# Editing a nanobody against an iron-molybdenum cofactor biosynthesis domain

Target, a bacterial dinitrogenase iron-molybdenum cofactor biosynthesis domain-containing protein: MKIAIPIFKDRVAPHFGSSSEVLLVEIRSGSVHQEAKWDVGGQGPLEMARRLLDLGVDKIICGGIDRFYREWLINKGVSVDDNRKGKASEIIQKMLRDKKMFSPLKKGGN

Starting nanobody: QVQLVETGGGLVQPGGSLRLSCTASGFSFSSYTMRWVRQAPGKGLEWLSGINSDGRITTYADSVKGRFTISRDNAKNTLYLQMNSLQPDDTAVYFCAAEPDSDRSIWFSDIGIDYWGQGTQVTVSS

This is the structural model for those sequences.
Amino acid sequence: MKIAIPIFKDRVAPHFGSSSEVLLVEIRSGSVHQEAKWDVGGQGPLEMARRLLDLGVDKIICGGIDRFYREWLINKGVSVDDNRKGKASEIIQKMLRDKKMFSPLKKGGN
Amino acid sequence: QVQLVETGGGLVQPGGSLRLSCTASGFSFSSYTMRWVRQAPGKGLEWLSGINSDGRITTYADSVKGRFTISRDNAKNTLYLQMNSLQPDDTAVYFCAAEPDSDRSIWFSDIGIDYWGQGTQVTVSS
């Protein structure tokens, strides 16, 4: 699972389209497999959203996000977990602890 | 003819710093995702870091995150690795590698490398 977190320094950015960096994380087998940082460099929220699709991101964890971009991403099959704050690393670690499944409950089909 | 030439290796004391360079020729450097890889004596290849074609997306292995910084200068066809806080376990031959840039090439994957450099030796020793 590939996750993107718009950040300011090491914290979730207040708004999706105003961050200067995006933390990119791949989760495999319940742990972080790799991380990347994307220097957005002042790109607007539309270009940022398009790039996230091209990168193959499955989920965005962010602060505020305009309804237009939220709905556009959801329509393209990206999960949006908005209204988050705090250190991005702590959010990832808590997500991994909370999502640790008792063995093979992966018979979802979706 | 394609060449990737690494420079900047050498002997350094623990806690020291080195900057590696990789100069490319014979292909469109600005169209490639670039990577640094190392091989310690008697060990397999270790993927360290990657940078996409425009330099805006970077990745690091946990073993070097916070100590190493990858960068590129597309005008000079040169890839860099700044290595700080070097320790004896960083002793290895360091290679640059080039793979065609794609939407997802920055993720470590099984995608084959098109070009390899010859390597430069880094030795961290008292």

The target site spans strand residues K2, L24 to E26 and H33 to D39, helix residues R51, D54 and L55, and nearby loops. The binder's CDR2 loop runs along the strand carrying target K37 and D39, while CDR3 reaches between strands and helix. Numbering is sequential along each chain and follows no antibody scheme.

Each round in this ranked series of variants edits the incumbent, the best design so far. All structures and outcomes are computed predictions, with no experiment to confirm them.

## Round 1

Q: What does D103->Y do in CDR3?

A: It scores far above the start and becomes the incumbent. The aspartate sits near target D54, a like charge. Tyrosine instead lies against target R51, D54 and L55 and hydrogen-bonds to R51, plausibly trading repulsion for fit. Binder I106, S109 and D110 also gain polar contacts.

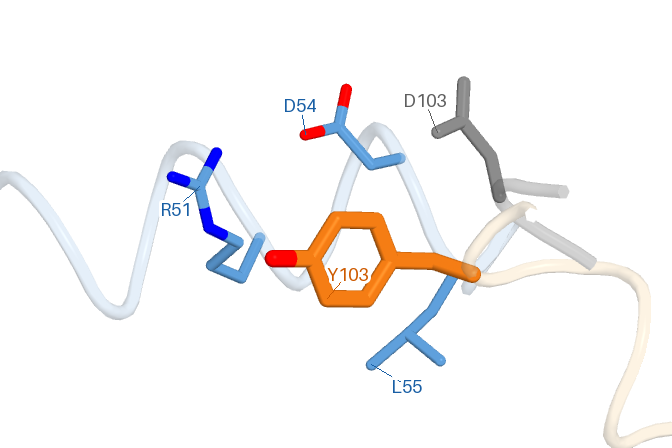
D103->Y, with the old side chain gray, the new one orange, and target R51, D54 and L55 blue. These views use one predicted model apiece and draw its polar contacts as dashes; the text goes by what most predictions agree on, which may be fewer bonds.

## Round 2

Q: How does R56->K + T58->E fare in CDR2?

A: The pair underperforms heavily in silico. Both positions keep their backbone pairing with the target strand, but lysine lacks arginine's salt bridge to target D39 and its side-chain hydrogen bond to that residue's backbone. Those losses may matter, though neither edit is isolated.

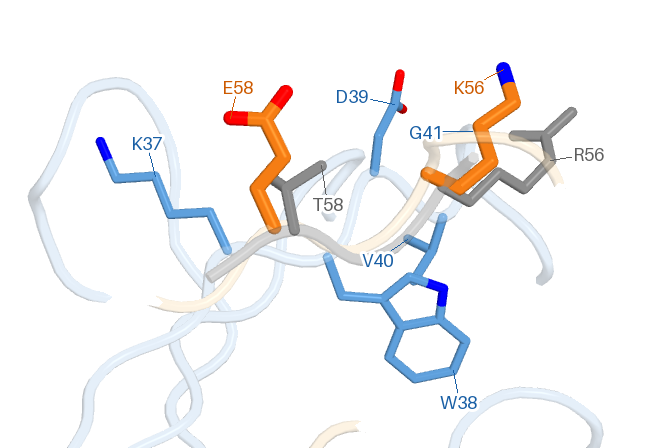
R56->K + T58->E beside target K37 to G41.

## Round 3

Q: What comes of F108->L in CDR3?

A: It scores below the incumbent. Leucine, like phenylalanine, touches target Q34 and bonds to it through the binder backbone. The cost may be indirect: binder T59 loses hydrogen bonds to target Q34 and E35, and binder I106 loses its bond to Q34.

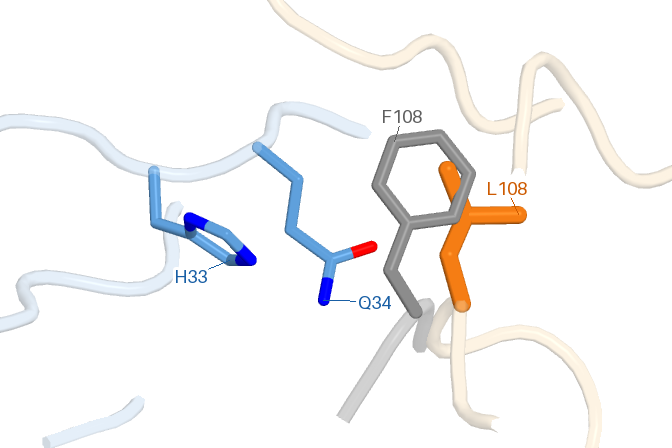
F108->L near target H33 and Q34.

## Round 4

Q: What about F108->T?

A: Threonine underperforms in silico. It keeps the backbone bond to target Q34 but exchanges packing for a side-chain hydrogen bond, while binder S109 loses its bond to target E26. The smaller side chain may support the surrounding loop less well.

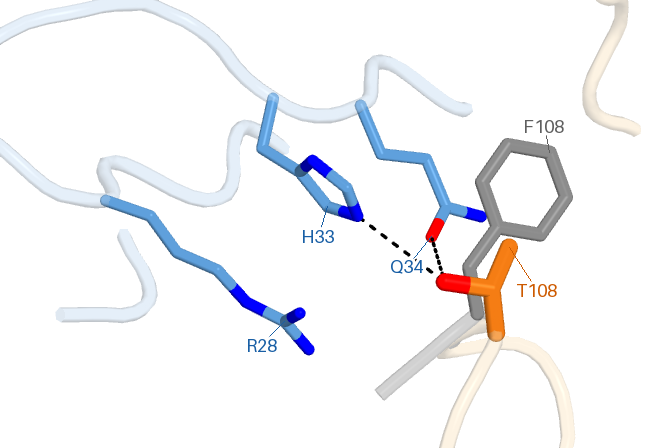
F108->T near target R28, H33 and Q34.

## Round 5

Q: How does T58->Q compare in CDR2?

A: The variant scores below the incumbent. Backbone pairing with target K37 persists. Farther away, binder Y103 loses its hydrogen bond to target R51, and binder S109 gains one to target K2. Threonine's branching near the backbone may suit the strand shape better.

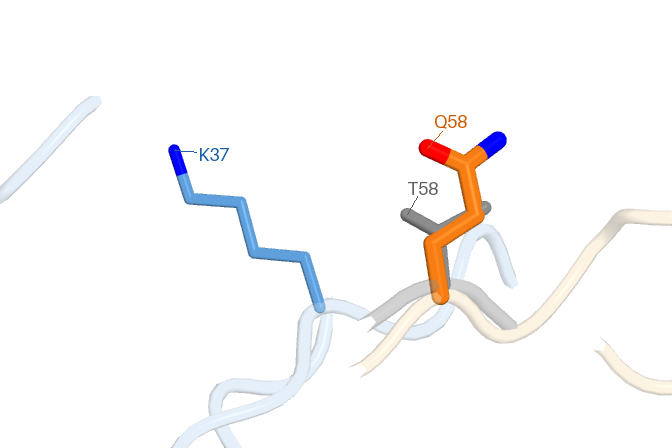
T58->Q beside target K37.

## Round 6

Q: What happens with E99->Q in CDR3?

A: It outperforms the incumbent in silico and is carried forward with Y103. The edit removes a negative charge, but neither residue makes a lasting target contact, so contacts do not explain the gain.

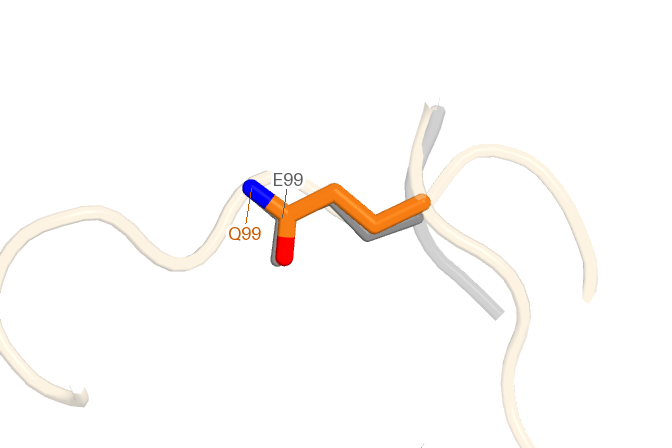
E99->Q, with no target residue close enough to draw.

## Round 7

Q: Where does S109->D in CDR3 land?

A: It scores below the incumbent. Serine hydrogen-bonds to target E26, whereas aspartate finds no stable partner, perhaps because the acids repel. The salt bridge from binder D110 to target K2 also disappears, as does binder T59's bond to target Q34.

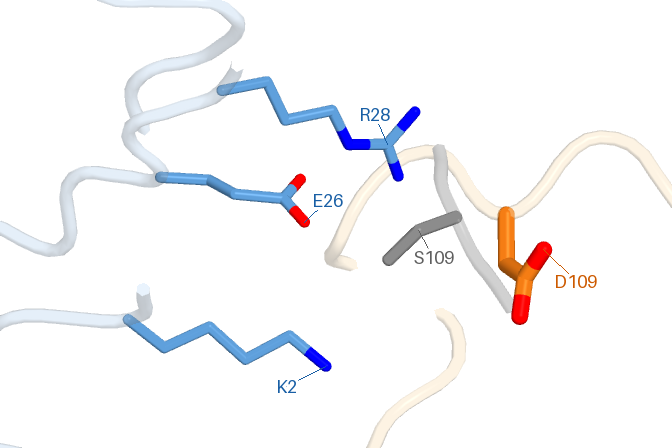
S109->D near target K2, E26 and R28.

## Round 8

Q: What does T59->L + F108->T do across CDR2 and CDR3?

A: The combination scores far below the incumbent. Leucine rests against target Q34 and A36 but has no hydroxyl to bond to Q34 and the E35 backbone. Binder T108 only grazes Q34, and binder I106, S109 and D110 lose polar contacts. F108->T already underperforms alone, so both edits may contribute.

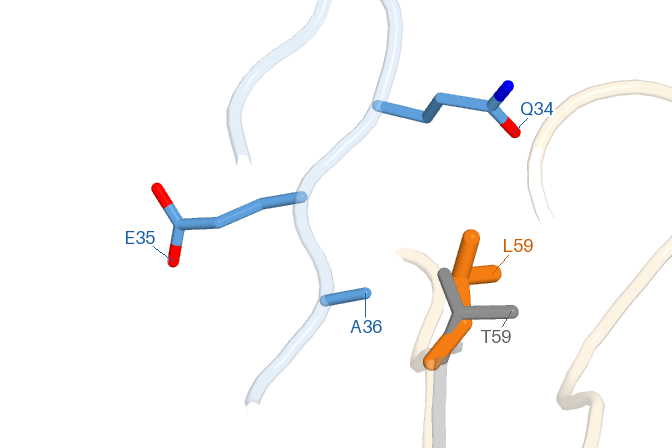
T59->L beside target Q34, E35 and A36.

## Round 9

Q: How does W107->E fare in CDR3?

A: It underperforms by a wide margin in silico. Tryptophan nestles against target K2, L24, V25 and E26 and hydrogen-bonds to the L55 backbone. The glutamate variant cannot be placed reliably, so its contacts are unknown. A smaller, charged side chain probably cannot replace a ring that spans strands and helix.

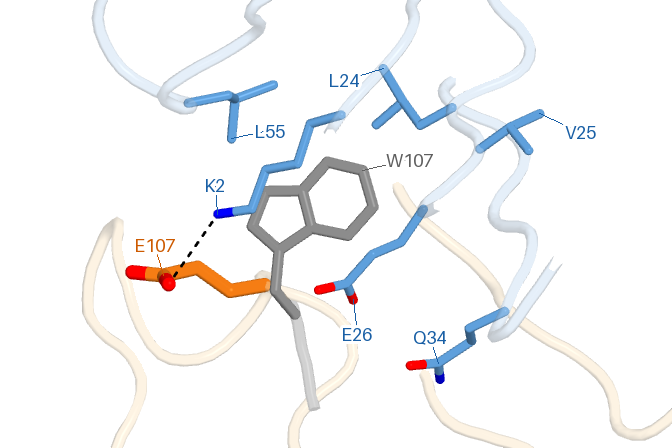
W107->E among target K2, L24 to E26, Q34 and L55.

## Round 10

Q: What follows from D110->Y in CDR3?

A: The design scores far below the incumbent. Aspartate forms a salt bridge with target K2, while tyrosine holds no consistent contact. Other contacts rearrange, with binder Y103 leaving target L55 and binder T59 losing its bond to target Q34. The charge pair may help position CDR3.

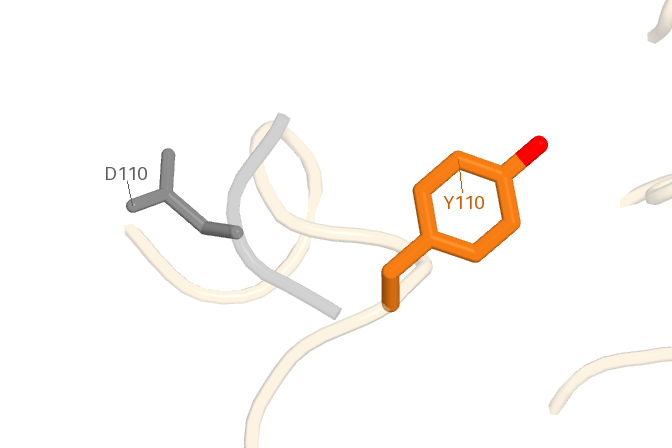
D110->Y, with the old binder laid onto the new pose and no target residue close enough to draw.

## Round 11

Q: How does I57->L compare in CDR2?

A: It scores about level with the incumbent, which stays. Both isomers lean on target W38, suggesting that either hydrophobic shape suits this aromatic surface.

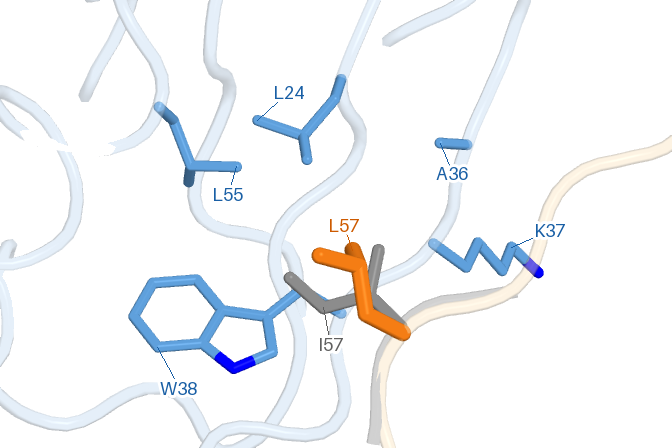
I57->L near target L24, A36 to W38, and L55.

## Round 12

Q: What does R56->H do in CDR2?

A: Histidine underperforms in silico. It preserves backbone pairing with target D39 but loses arginine's side-chain bonds to the D39 and G41 backbones. It is probably too short to reach them.

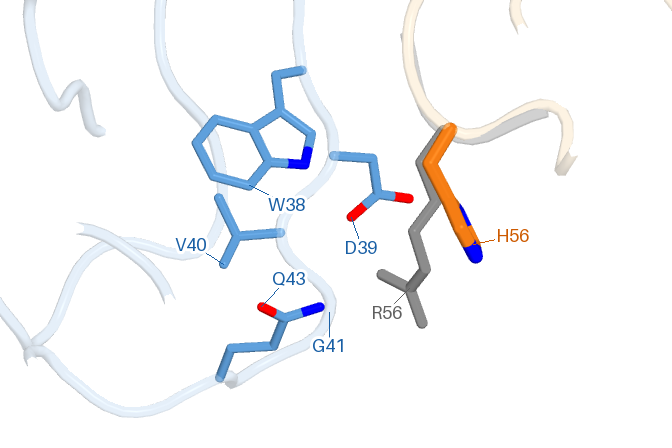
R56->H beside target W38 to G41 and Q43.

## Round 13

Q: Where does T59->H + Y103->F land?

A: This pair scores far below the incumbent. Histidine touches target Q34 and A36 without threonine's hydrogen bonds. Phenylalanine, lacking tyrosine's hydroxyl, loses the bond to target R51 and contacts only D54. Binder F108 also loses its backbone bond to Q34. Each edit removes a hydroxyl, and their costs cannot be separated.

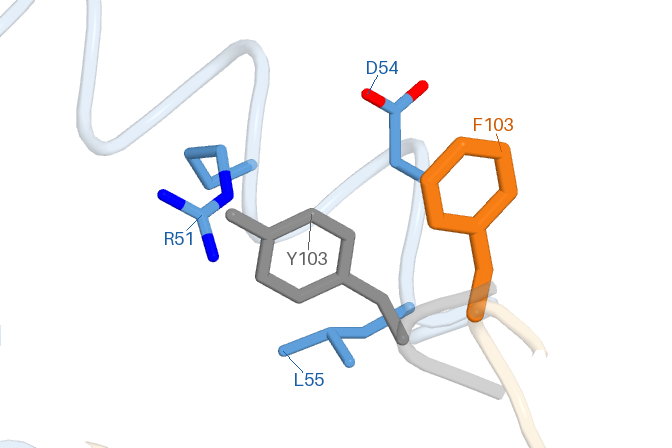
Y103->F beside target R51, D54 and L55.

## Round 14

Q: What comes of T58->I in CDR2?

A: The result is roughly a tie, and T58 stays. Isoleucine keeps the backbone bond to target K37. It branches near the backbone, as threonine does and glutamine and glutamate do not, which fits a preference for strand-favoring shapes here.

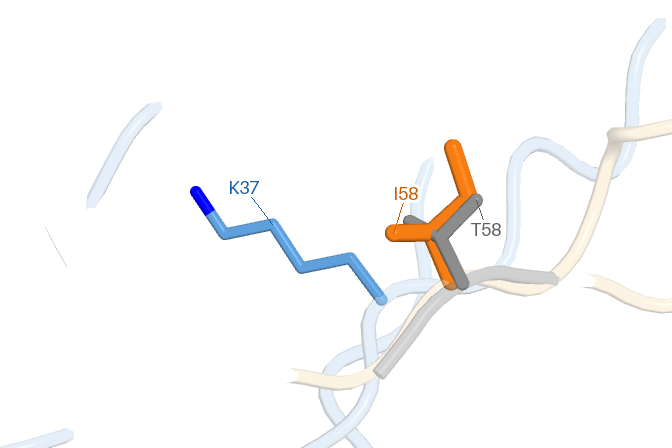
T58->I beside target K37.

## Round 15

Q: How does S53->G + F108->L fare?

A: Together they outperform the incumbent in silico, and both are carried forward. Position 53 in CDR2 has no persistent target contact before or after, and leucine keeps phenylalanine's contacts with target Q34, leaving the gain unexplained. F108->L underperforms in round 3, before Q99 and G53 are present, so context may matter, but neither edit can take the credit alone.

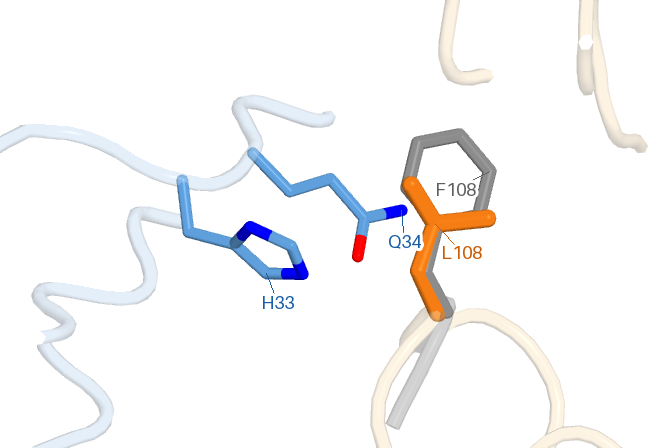
F108->L near target H33 and Q34.

## Round 16

Q: What happens with I57->T + I106->V?

A: The variant scores far below the incumbent. Threonine still meets target W38, though it offers less hydrophobic surface. Valine touches target L55 and loses isoleucine's backbone bond to Q34. Binder Y60 and D62 gain backbone pairing with the target strand, but D62 approaches the like charge of target E35, and binder R56 and T59 lose hydrogen bonds. This suggests a shifted fit, which either edit could cause.

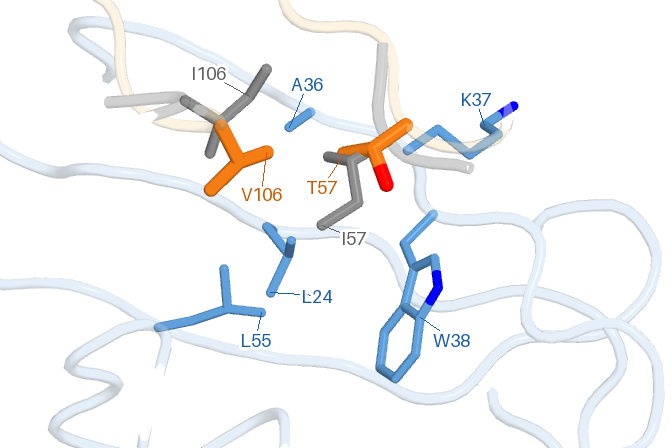
I57->T + I106->V near target L24, A36 to W38, and L55.

## Round 17

Q: What does T59->K do in CDR2?

A: Lysine underperforms sharply in silico. It still bonds to target Q34 and touches A36, but loses the bond to the E35 backbone, and binder Y103 stops packing against target R51 and L55. Every replacement tried at position 59 loses that E35 bond, suggesting that threonine's short reach matters.

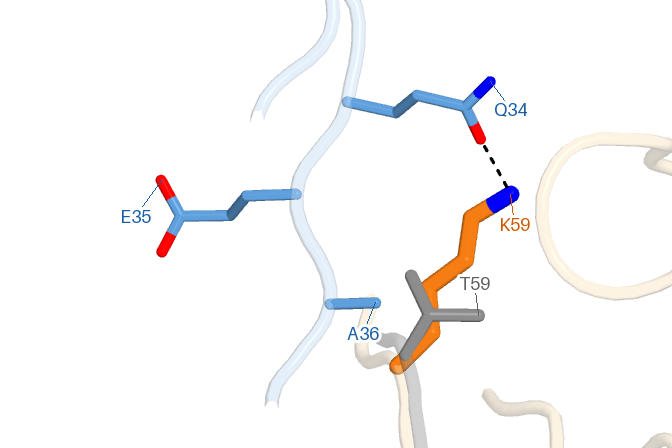
T59->K beside target Q34, E35 and A36.

## The best design

The round 15 variant, D103->Y + E99->Q + S53->G + F108->L, is the overall best. It scores far above the start, and its interface is predicted with confidence.

Final sequence: QVQLVETGGGLVQPGGSLRLSCTASGFSFSSYTMRWVRQAPGKGLEWLSGINGDGRITTYADSVKGRFTISRDNAKNTLYLQMNSLQPDDTAVYFCAAQPDSYRSIWLSDIGIDYWGQGTQVTVSS

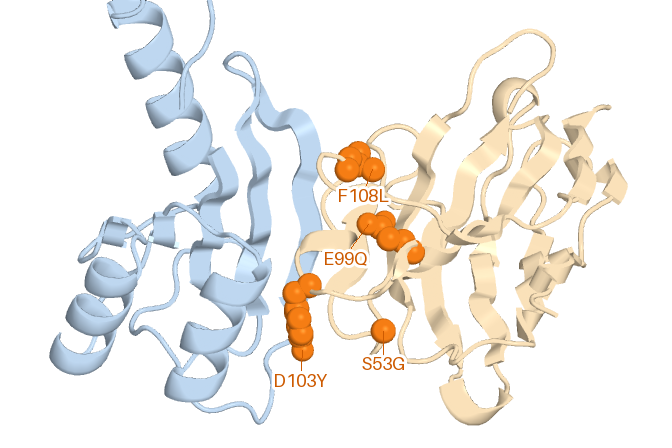
The final complex, with the target pale blue, the binder pale orange and side chains that differ from the start as orange spheres.

## What this target wants

Along the target strand, the predictions favor backbone pairing through binder positions 56 and 58. They prefer arginine at 56 to reach target D39 and G41, isoleucine or leucine at 57 against W38, threonine or isoleucine at 58, and threonine at 59 for Q34 and E35. Binder framework residue K65 adds a salt bridge to target E35.

In CDR3, they favor tyrosine at 103 on the target helix, tryptophan at 107 between helix and strands, serine at 109 for target E26, and aspartate at 110 for target K2. The backbones of 106 and 108 bond to target Q34, with phenylalanine or, in the final context, leucine at 108. Binder Q99 and G53 accompany gains without a clear contact role.

The predictions argue against acids at binder positions 103, 107 and 109, long polar side chains at 58, threonine at 108, and replacements that give up the polar contacts of R56, T59 or D110.